# A minibinder against Kelch-like protein 5

The starting design was a 93-residue helical minibinder that lay against an arthropod Kelch-like protein 5, mainly through its third helix.

Target sequence, possibly a single domain: MSKRRDGVGVGVVNGCLYALGGNDSSASNPNFSRFDCVERYDPKTDTWTMVAPMSVPRSEVGVCVLGDRLMAVGGYDGQQCLTLVEAYDPHLNEWEPVAPLKTGRAGLCVAVVKNLTQ

Starting binder: SEKRMLRAEKRILKRVEADPDPDLEEARKSLRRNVKAAEKYIDEEEASGGPSSKAYNDLMLARAEFRQSLPSVPAELITEEDAAAILSYFGLN

Co-folded model of the target and the binder:
């Protein structure tokens, strides 16, 4: 990654790792710095590339993959847990909003947690 | 810690490889890649100079793939100890 970030959401599409958002926990500015940026890691070239950002800065973003699209689910904007859900299309390099969550949520994908605890 | 997670992954991999269910083949592949990436990272971490950025990035990719494959793994193949290690590693309590 081009910057150190805490609470980054991660997911894999087409063999590339995507790192979404996060928070800069640097001592120089501990109270300000959630990211909207998204970076893609290509293991074949060992390179990180900036791709289209999400619509708002957020940390603790939940990530799911549906088909060839990466879903950014909820997260935390520094004040509240978000209901926002966005879908990323790697072919178009675009984000679009999709049906929001019923209640605000931050953290990893709920389906993974349920599978481990059930 | 990476070692605790690796031990859990190896235990799960052994069980998933022993299960003949063809629907588990993607989980087997993901776990094999994940174990290999973790072993390489730990080996480099213990070597002079520490782990390379590539070993770290490869591990992150493998960990994300593993997490995405977990819903397909039958819960009976994951012990409470394994689950605790996974939840702790990903910050889920």
């Amino acid at each position: 990654m081009s910057k150190r970030r805490d609470g980054v959401g991660v997911g894999v599409v087409n063999g590339c790792l995507y790192a979404l958002g996060g928070n800069d926990s640097s001592a120089s500015n501990p109270n300000f710095s959630r990211f909207d940026c998204v970076e893609r890691y290509d293991p074949k070239t060992d390179t990180w590339t900036m791709v289209a950002p999400m619509s708002v800065p957020r940390s603790e973003v939940g990530v799911c993959v549906l088909g060839d699209r990466l879903m950014a689910v909820g997260g935390y904007d520094g004040q509240q847990c978000l209901t926002l859900v966005e879908a990323y299309d790697p072919h178009l390099n675009e984000w679009e909003p999709v049906a929001p969550l019923k209640t605000g949520r931050a953290g990893l994908c709920v389906a993974v947690v349920k599978n481990l605890t059930q | 810690s990476e070692k605790r997670m690796l031990r859990a992954e190896k235990r799960i991999l052994k069980r998933v490889e022993a299960d003949p269910d063809p629907d588990l083949e993607e989980a087997r592949k993901s776990l094999r890649r994940n174990v290999k990436a973790a072993e390489k990272y730990i080996d480099e971490e213990e070597a002079s100079g520490g782990p390379s950025s590539k070993a770290y990035n490869d591990l992150m990719l493998a960990r994300a793939e593993f997490r995405q494959s977990l819903p397909s793994v039958p819960a009976e193949l994951i012990t409470e100890e394994d689950a605790a290690a996974i939840l702790s590693y990903f910050g889920l309590n």

The binder's N57, M60 and L61 covered the target's L17, Y41, P43 and W48, while its R67 and Q68 hydrogen-bonded to the target backbone at V10 and V12. All structures and binding effects here, however plausible, were computed rather than measured.

## Helix 3 and the surface around target P43

Step 1, E39L + K54E + D58R, was predicted to boost binding. R58 packed against the target's P43 and hydrogen-bonded to its backbone, where aspartate had only grazed it. That gain may have outweighed E54 losing its own bond to P43 and placing a negative charge beside the target's D46. L39 stayed off the interface, and this variant became the current lead.

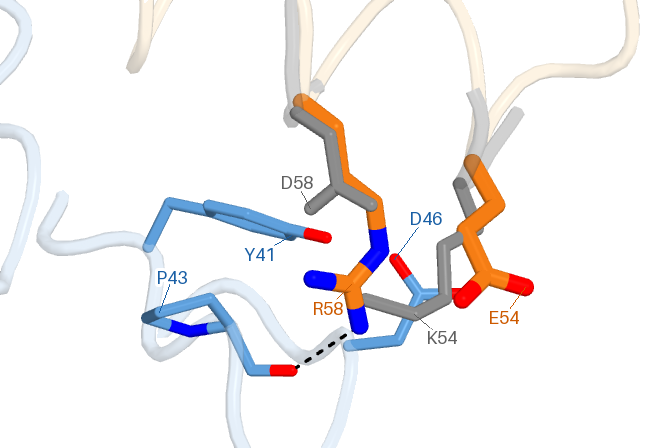
K54E and D58R near target Y41, P43 and D46, with old side chains gray, new ones orange and target residues blue. The close-ups each come from a single predicted structure, whose polar contacts are dashed; the text follows the consensus of the predictions, so the two can differ.

With A64G + L70M + V73M in step 2, the modelled interface deteriorated sharply, and no reliable pose emerged. The original side chains had made little contact, so lost packing explains little. Glycine may have destabilized helix 3.

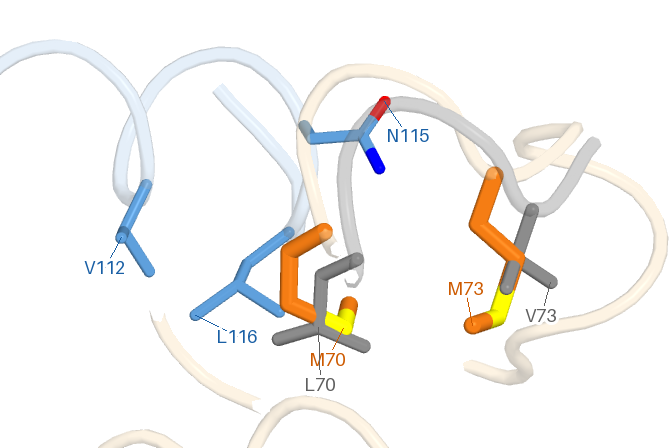
L70M and V73M, laid onto the earlier pose, near target V112, N115 and L116.

Step 3, P51R + E54K + L61I, was expected to give a stronger binder. Restoring K54 removed the like-charge pairing with the target's D46, and I61 added the target's Y41 to its contacts with V12, L17 and P43. R51 made no steady contact. The pose shifted, bringing the binder's F90 onto the target's V10. Charge relief and nonpolar packing could both have helped, and all three replacements were carried forward.

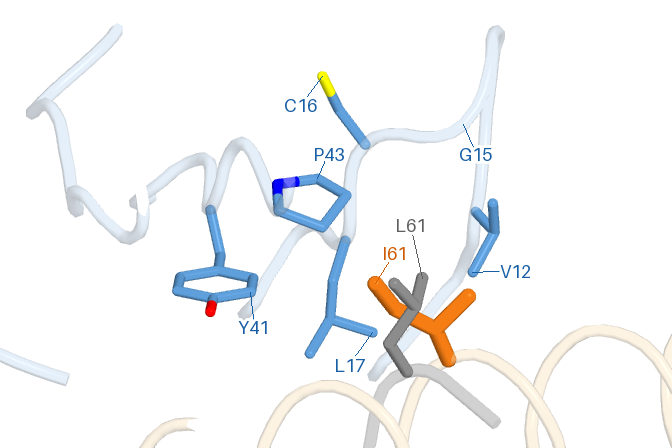
L61I among target V12, L17, Y41 and P43.

In step 4, I61D + L70F + L92Y was predicted to be very harmful, leaving no dependable pose. Aspartate put a charge where isoleucine had met a nonpolar patch, a likely cost, though the larger rings at binder positions 70 and 92 could also have contributed.

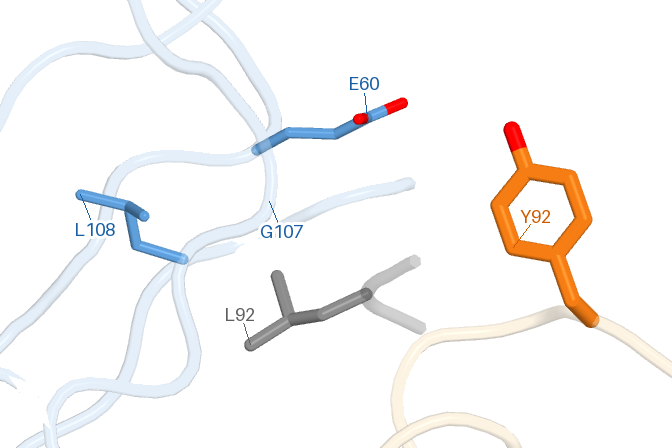
L92Y, laid onto the earlier pose, near target E60, G107 and L108.

N57V + R58Y + R67V, step 5, was predicted to diminish binding greatly, and its placement was uncertain. N57 had rested on the target's Y41 and W48, and both arginines had bonded to target backbone. Valine's side chain cannot make such bonds, and it also suits helices poorly.

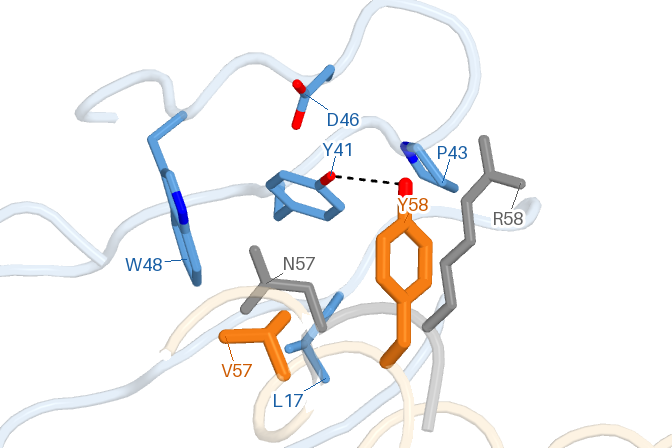
N57V and R58Y near target Y41, P43 and W48.

The modelled interface improved with R58K + S72A in step 6. K58 still packed on the target's P43 but lacked arginine's hydrogen bond, so that bond was apparently dispensable. A72 made no steady contact, although alanine generally favors helices. The contacts did not explain the gain, but this design became the current lead.

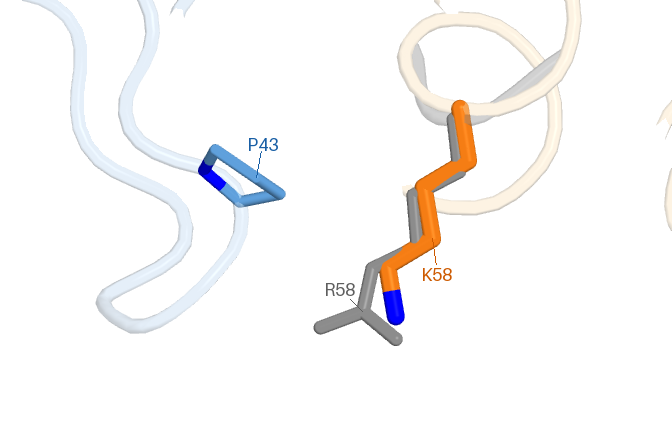
R58K beside target P43.

## Backbone bonds and the edges of the interface

Step 7 combined K58H + R67E + P71G and was expected to yield a much weaker binder. H58 stayed on the target's P43, but glutamate could not donate the hydrogen bonds R67 had made to the target backbone at V10 and V63. The pose moved, and the binder's M60 left the target's L17. A new backbone bond from G71 to the target's K114 apparently did not compensate.

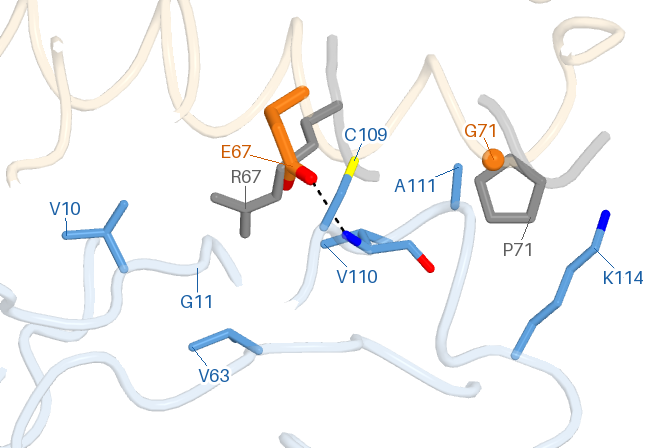
R67E and P71G near target V10, V63, V110 and K114.

K54R + I78R + L92R, in step 8, was predicted to be strongly harmful. This was despite R54 forming a salt bridge with the target's D46 and a hydrogen bond to its P43. R78 and R92 found no steady partners, and in the shifted pose the binder's M60 lost the target's V10 and L17. Polar gains at the edge may not have repaid the lost packing.

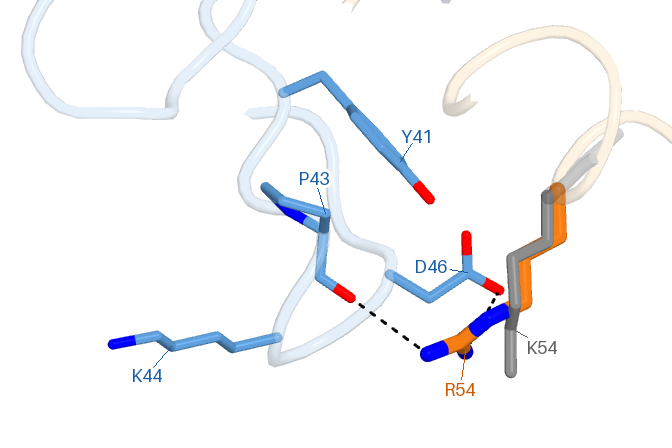
K54R near target P43, K44 and D46.

Step 9, N57Y + A75W + L92H, was predicted to diminish binding. Y57 kept the contacts with the target's Y41 and W48 and bonded to its M1 backbone, while W75 reached the target's N115. H92 lost leucine's contacts with the target's E60 and G107, and the pose shifted. No single cause stood out.

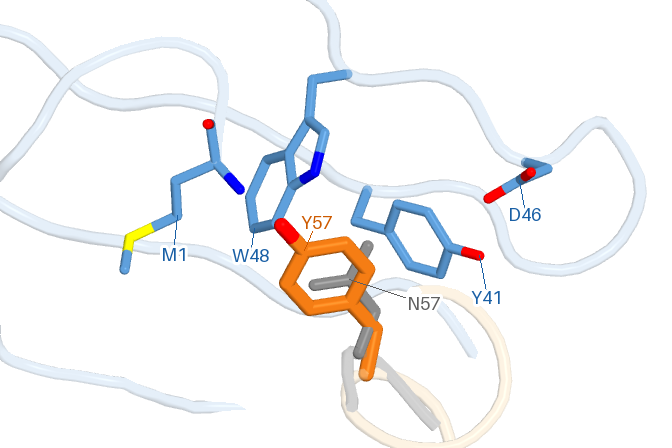
N57Y near target M1, Y41 and W48.

## The nonpolar patch around target V12 and L17

The modelled interface deteriorated badly in step 10, with I61V + R67M + L92K. The shorter V61 retained the target's L17 and Y41 but no longer reached V12 or P43. M67 and K92 made no steady contacts. The binder's Q68 gained some packing in the altered pose, probably too little to offset the thinner coverage and missing arginine bonds.

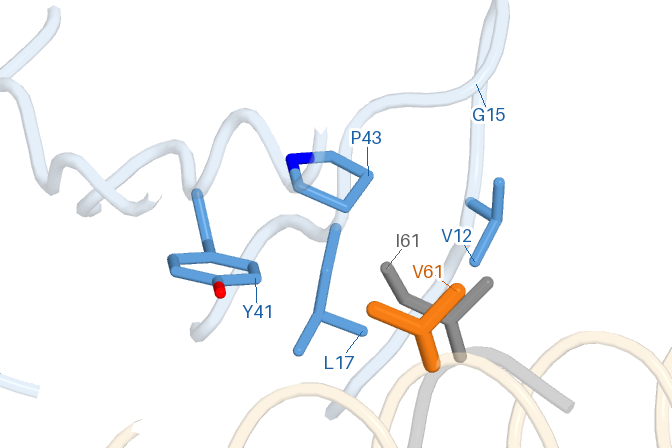
I61V among target V12, L17, Y41 and P43.

Step 11, I61M + L70I + P74E, was also expected to bind far more weakly. M61 kept isoleucine's partners and added the target's C16, but I70 lost the target's V110 and E74 had no steady contact. The binder's M60 came off the target's V10 as the pose moved. Extra reach at one position may have disturbed the fit elsewhere.

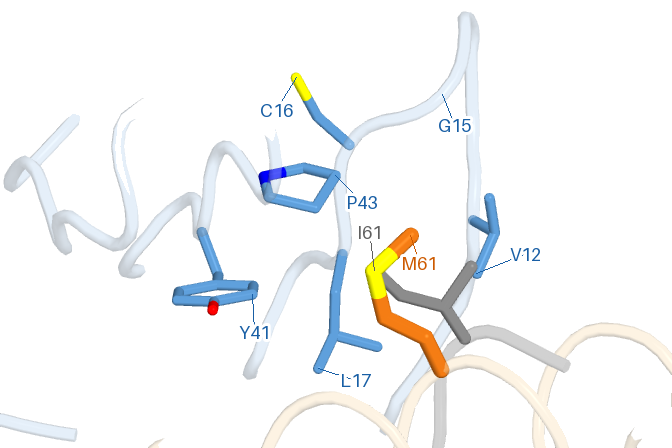
I61M among target V12, C16, L17, Y41 and P43.

For step 12, E65Y + R67K + L70G, the prediction was a steep drop in binding, with no trustworthy pose. Lysine kept the charge but lacked arginine's broad hydrogen-bonding group. Glycine also removed the side chain that had touched the target's V110, and tyrosine added bulk near its V12, so the cause remained open.

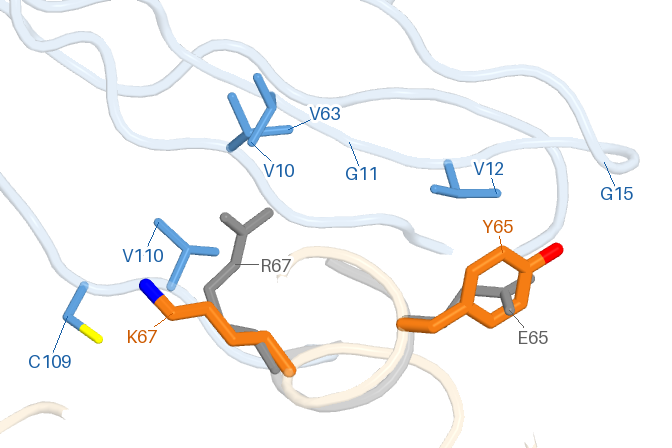
R67K and E65Y near target V10, V12 and V63.

M60R + F90H in step 13 was predicted to be severely harmful, and the binder could not be placed with confidence. Both original residues had packed on the target's V10, with M60 also covering its L17. Charged or polar side chains probably suited this greasy surface poorly.

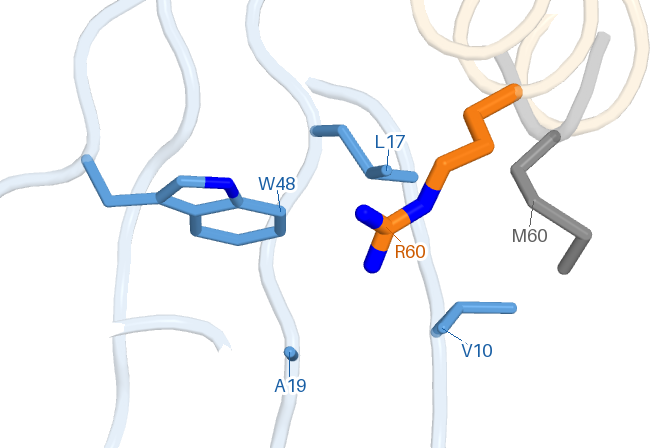
M60R, laid onto the earlier pose, near target V10, L17 and W48.

## The binder's tail and the middle of helix 3

Step 14, E65Q + G91A + L92M, was predicted to be harmless but no improvement, so the current lead stayed. Q65 still packed on the target's V12, while A91 and M92 made no steady contact. The pose shifted and the binder's M60 left the target's L17. Neither that loss nor the loss of L92's contacts therefore seems enough to explain earlier declines.

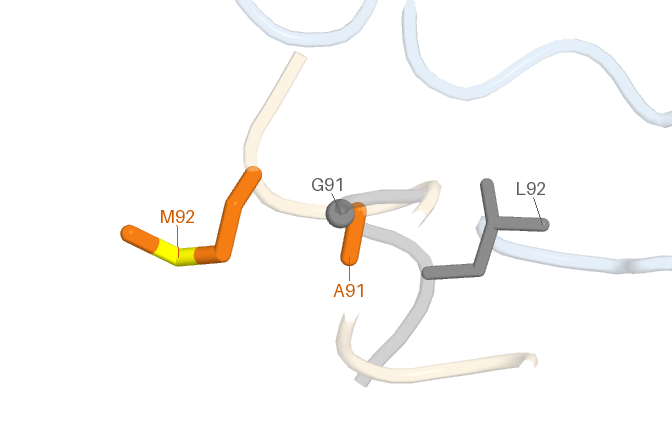
L92M and G91A, with the old binder laid onto the new pose and no target residue close enough to draw.

With N57S + R67L in step 15, the expected result was a far weaker binder, and its pose was unresolved. Serine offered less surface to the target's Y41 and W48, and leucine could not reproduce arginine's hydrogen bonds. Either could have mattered.

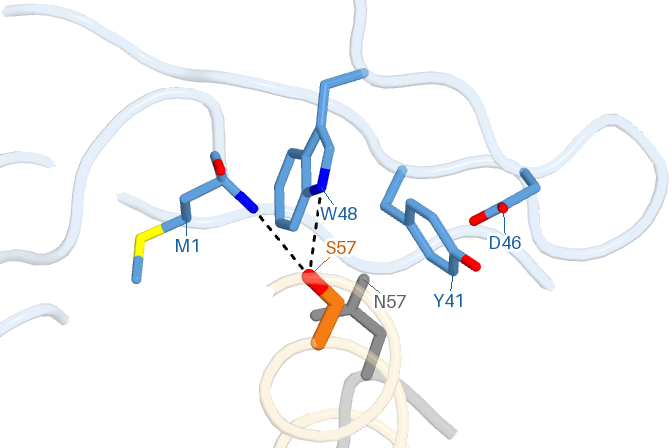
N57S near target Y41 and W48.

Step 16, E65L + R67E, was predicted to diminish binding. L65 kept the contact with the target's V12, whereas E67 gave up the backbone bonds and packed on the target's C109. The decline was milder than in step 7, so R67E alone probably did not account for that larger drop.

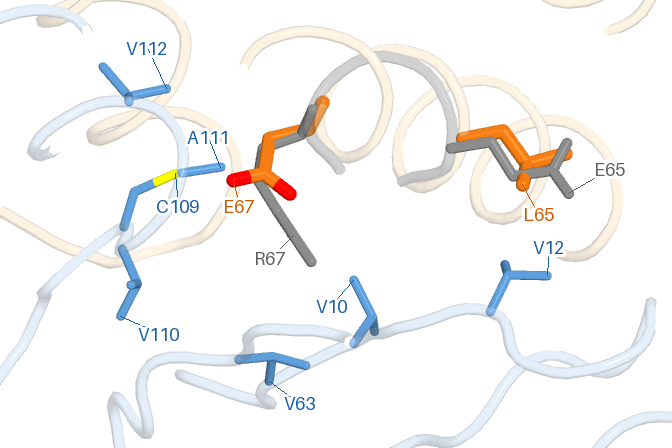
R67E and E65L near target V10, V12, V63 and C109.

## What the surface favors

The best design came from step 6 and carried E39L + P51R + D58K + L61I + S72A. It was predicted to bind far better than the start, with a confidently modelled interface.

Final binder: SEKRMLRAEKRILKRVEADPDPDLEEARKSLRRNVKAALKYIDEEEASGGRSSKAYNKLMIARAEFRQSLPAVPAELITEEDAAAILSYFGLN

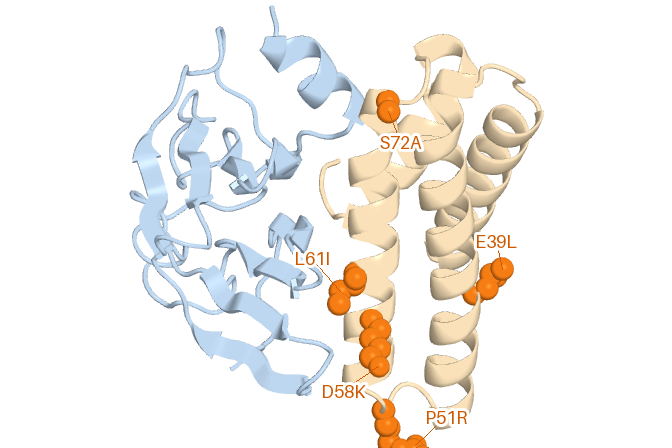
The final complex, with the target pale blue, the binder pale orange and side chains that differ from the start as orange spheres.

Because replacements always came in groups, individual preferences remain inferences. The predictions favor isoleucine at binder position 61, spanning the target's V12, L17, Y41 and P43, with nonpolar M60 and F90 on its V10. They also favor keeping the binder's R67 and Q68 to hydrogen-bond with target backbone. Every variant that replaced R67 lost ground, even with lysine.

Around that core, the best model had N57 on the target's Y41 and W48, lysines at 54 and 58 beside its D46 and P43, and L70 on its V110. Binder positions 65 and 92 tolerated glutamine and methionine. The predictions argue against charge at 60 or 61, glycine in helix 3, and extra edge contacts that come at the expense of the central fit.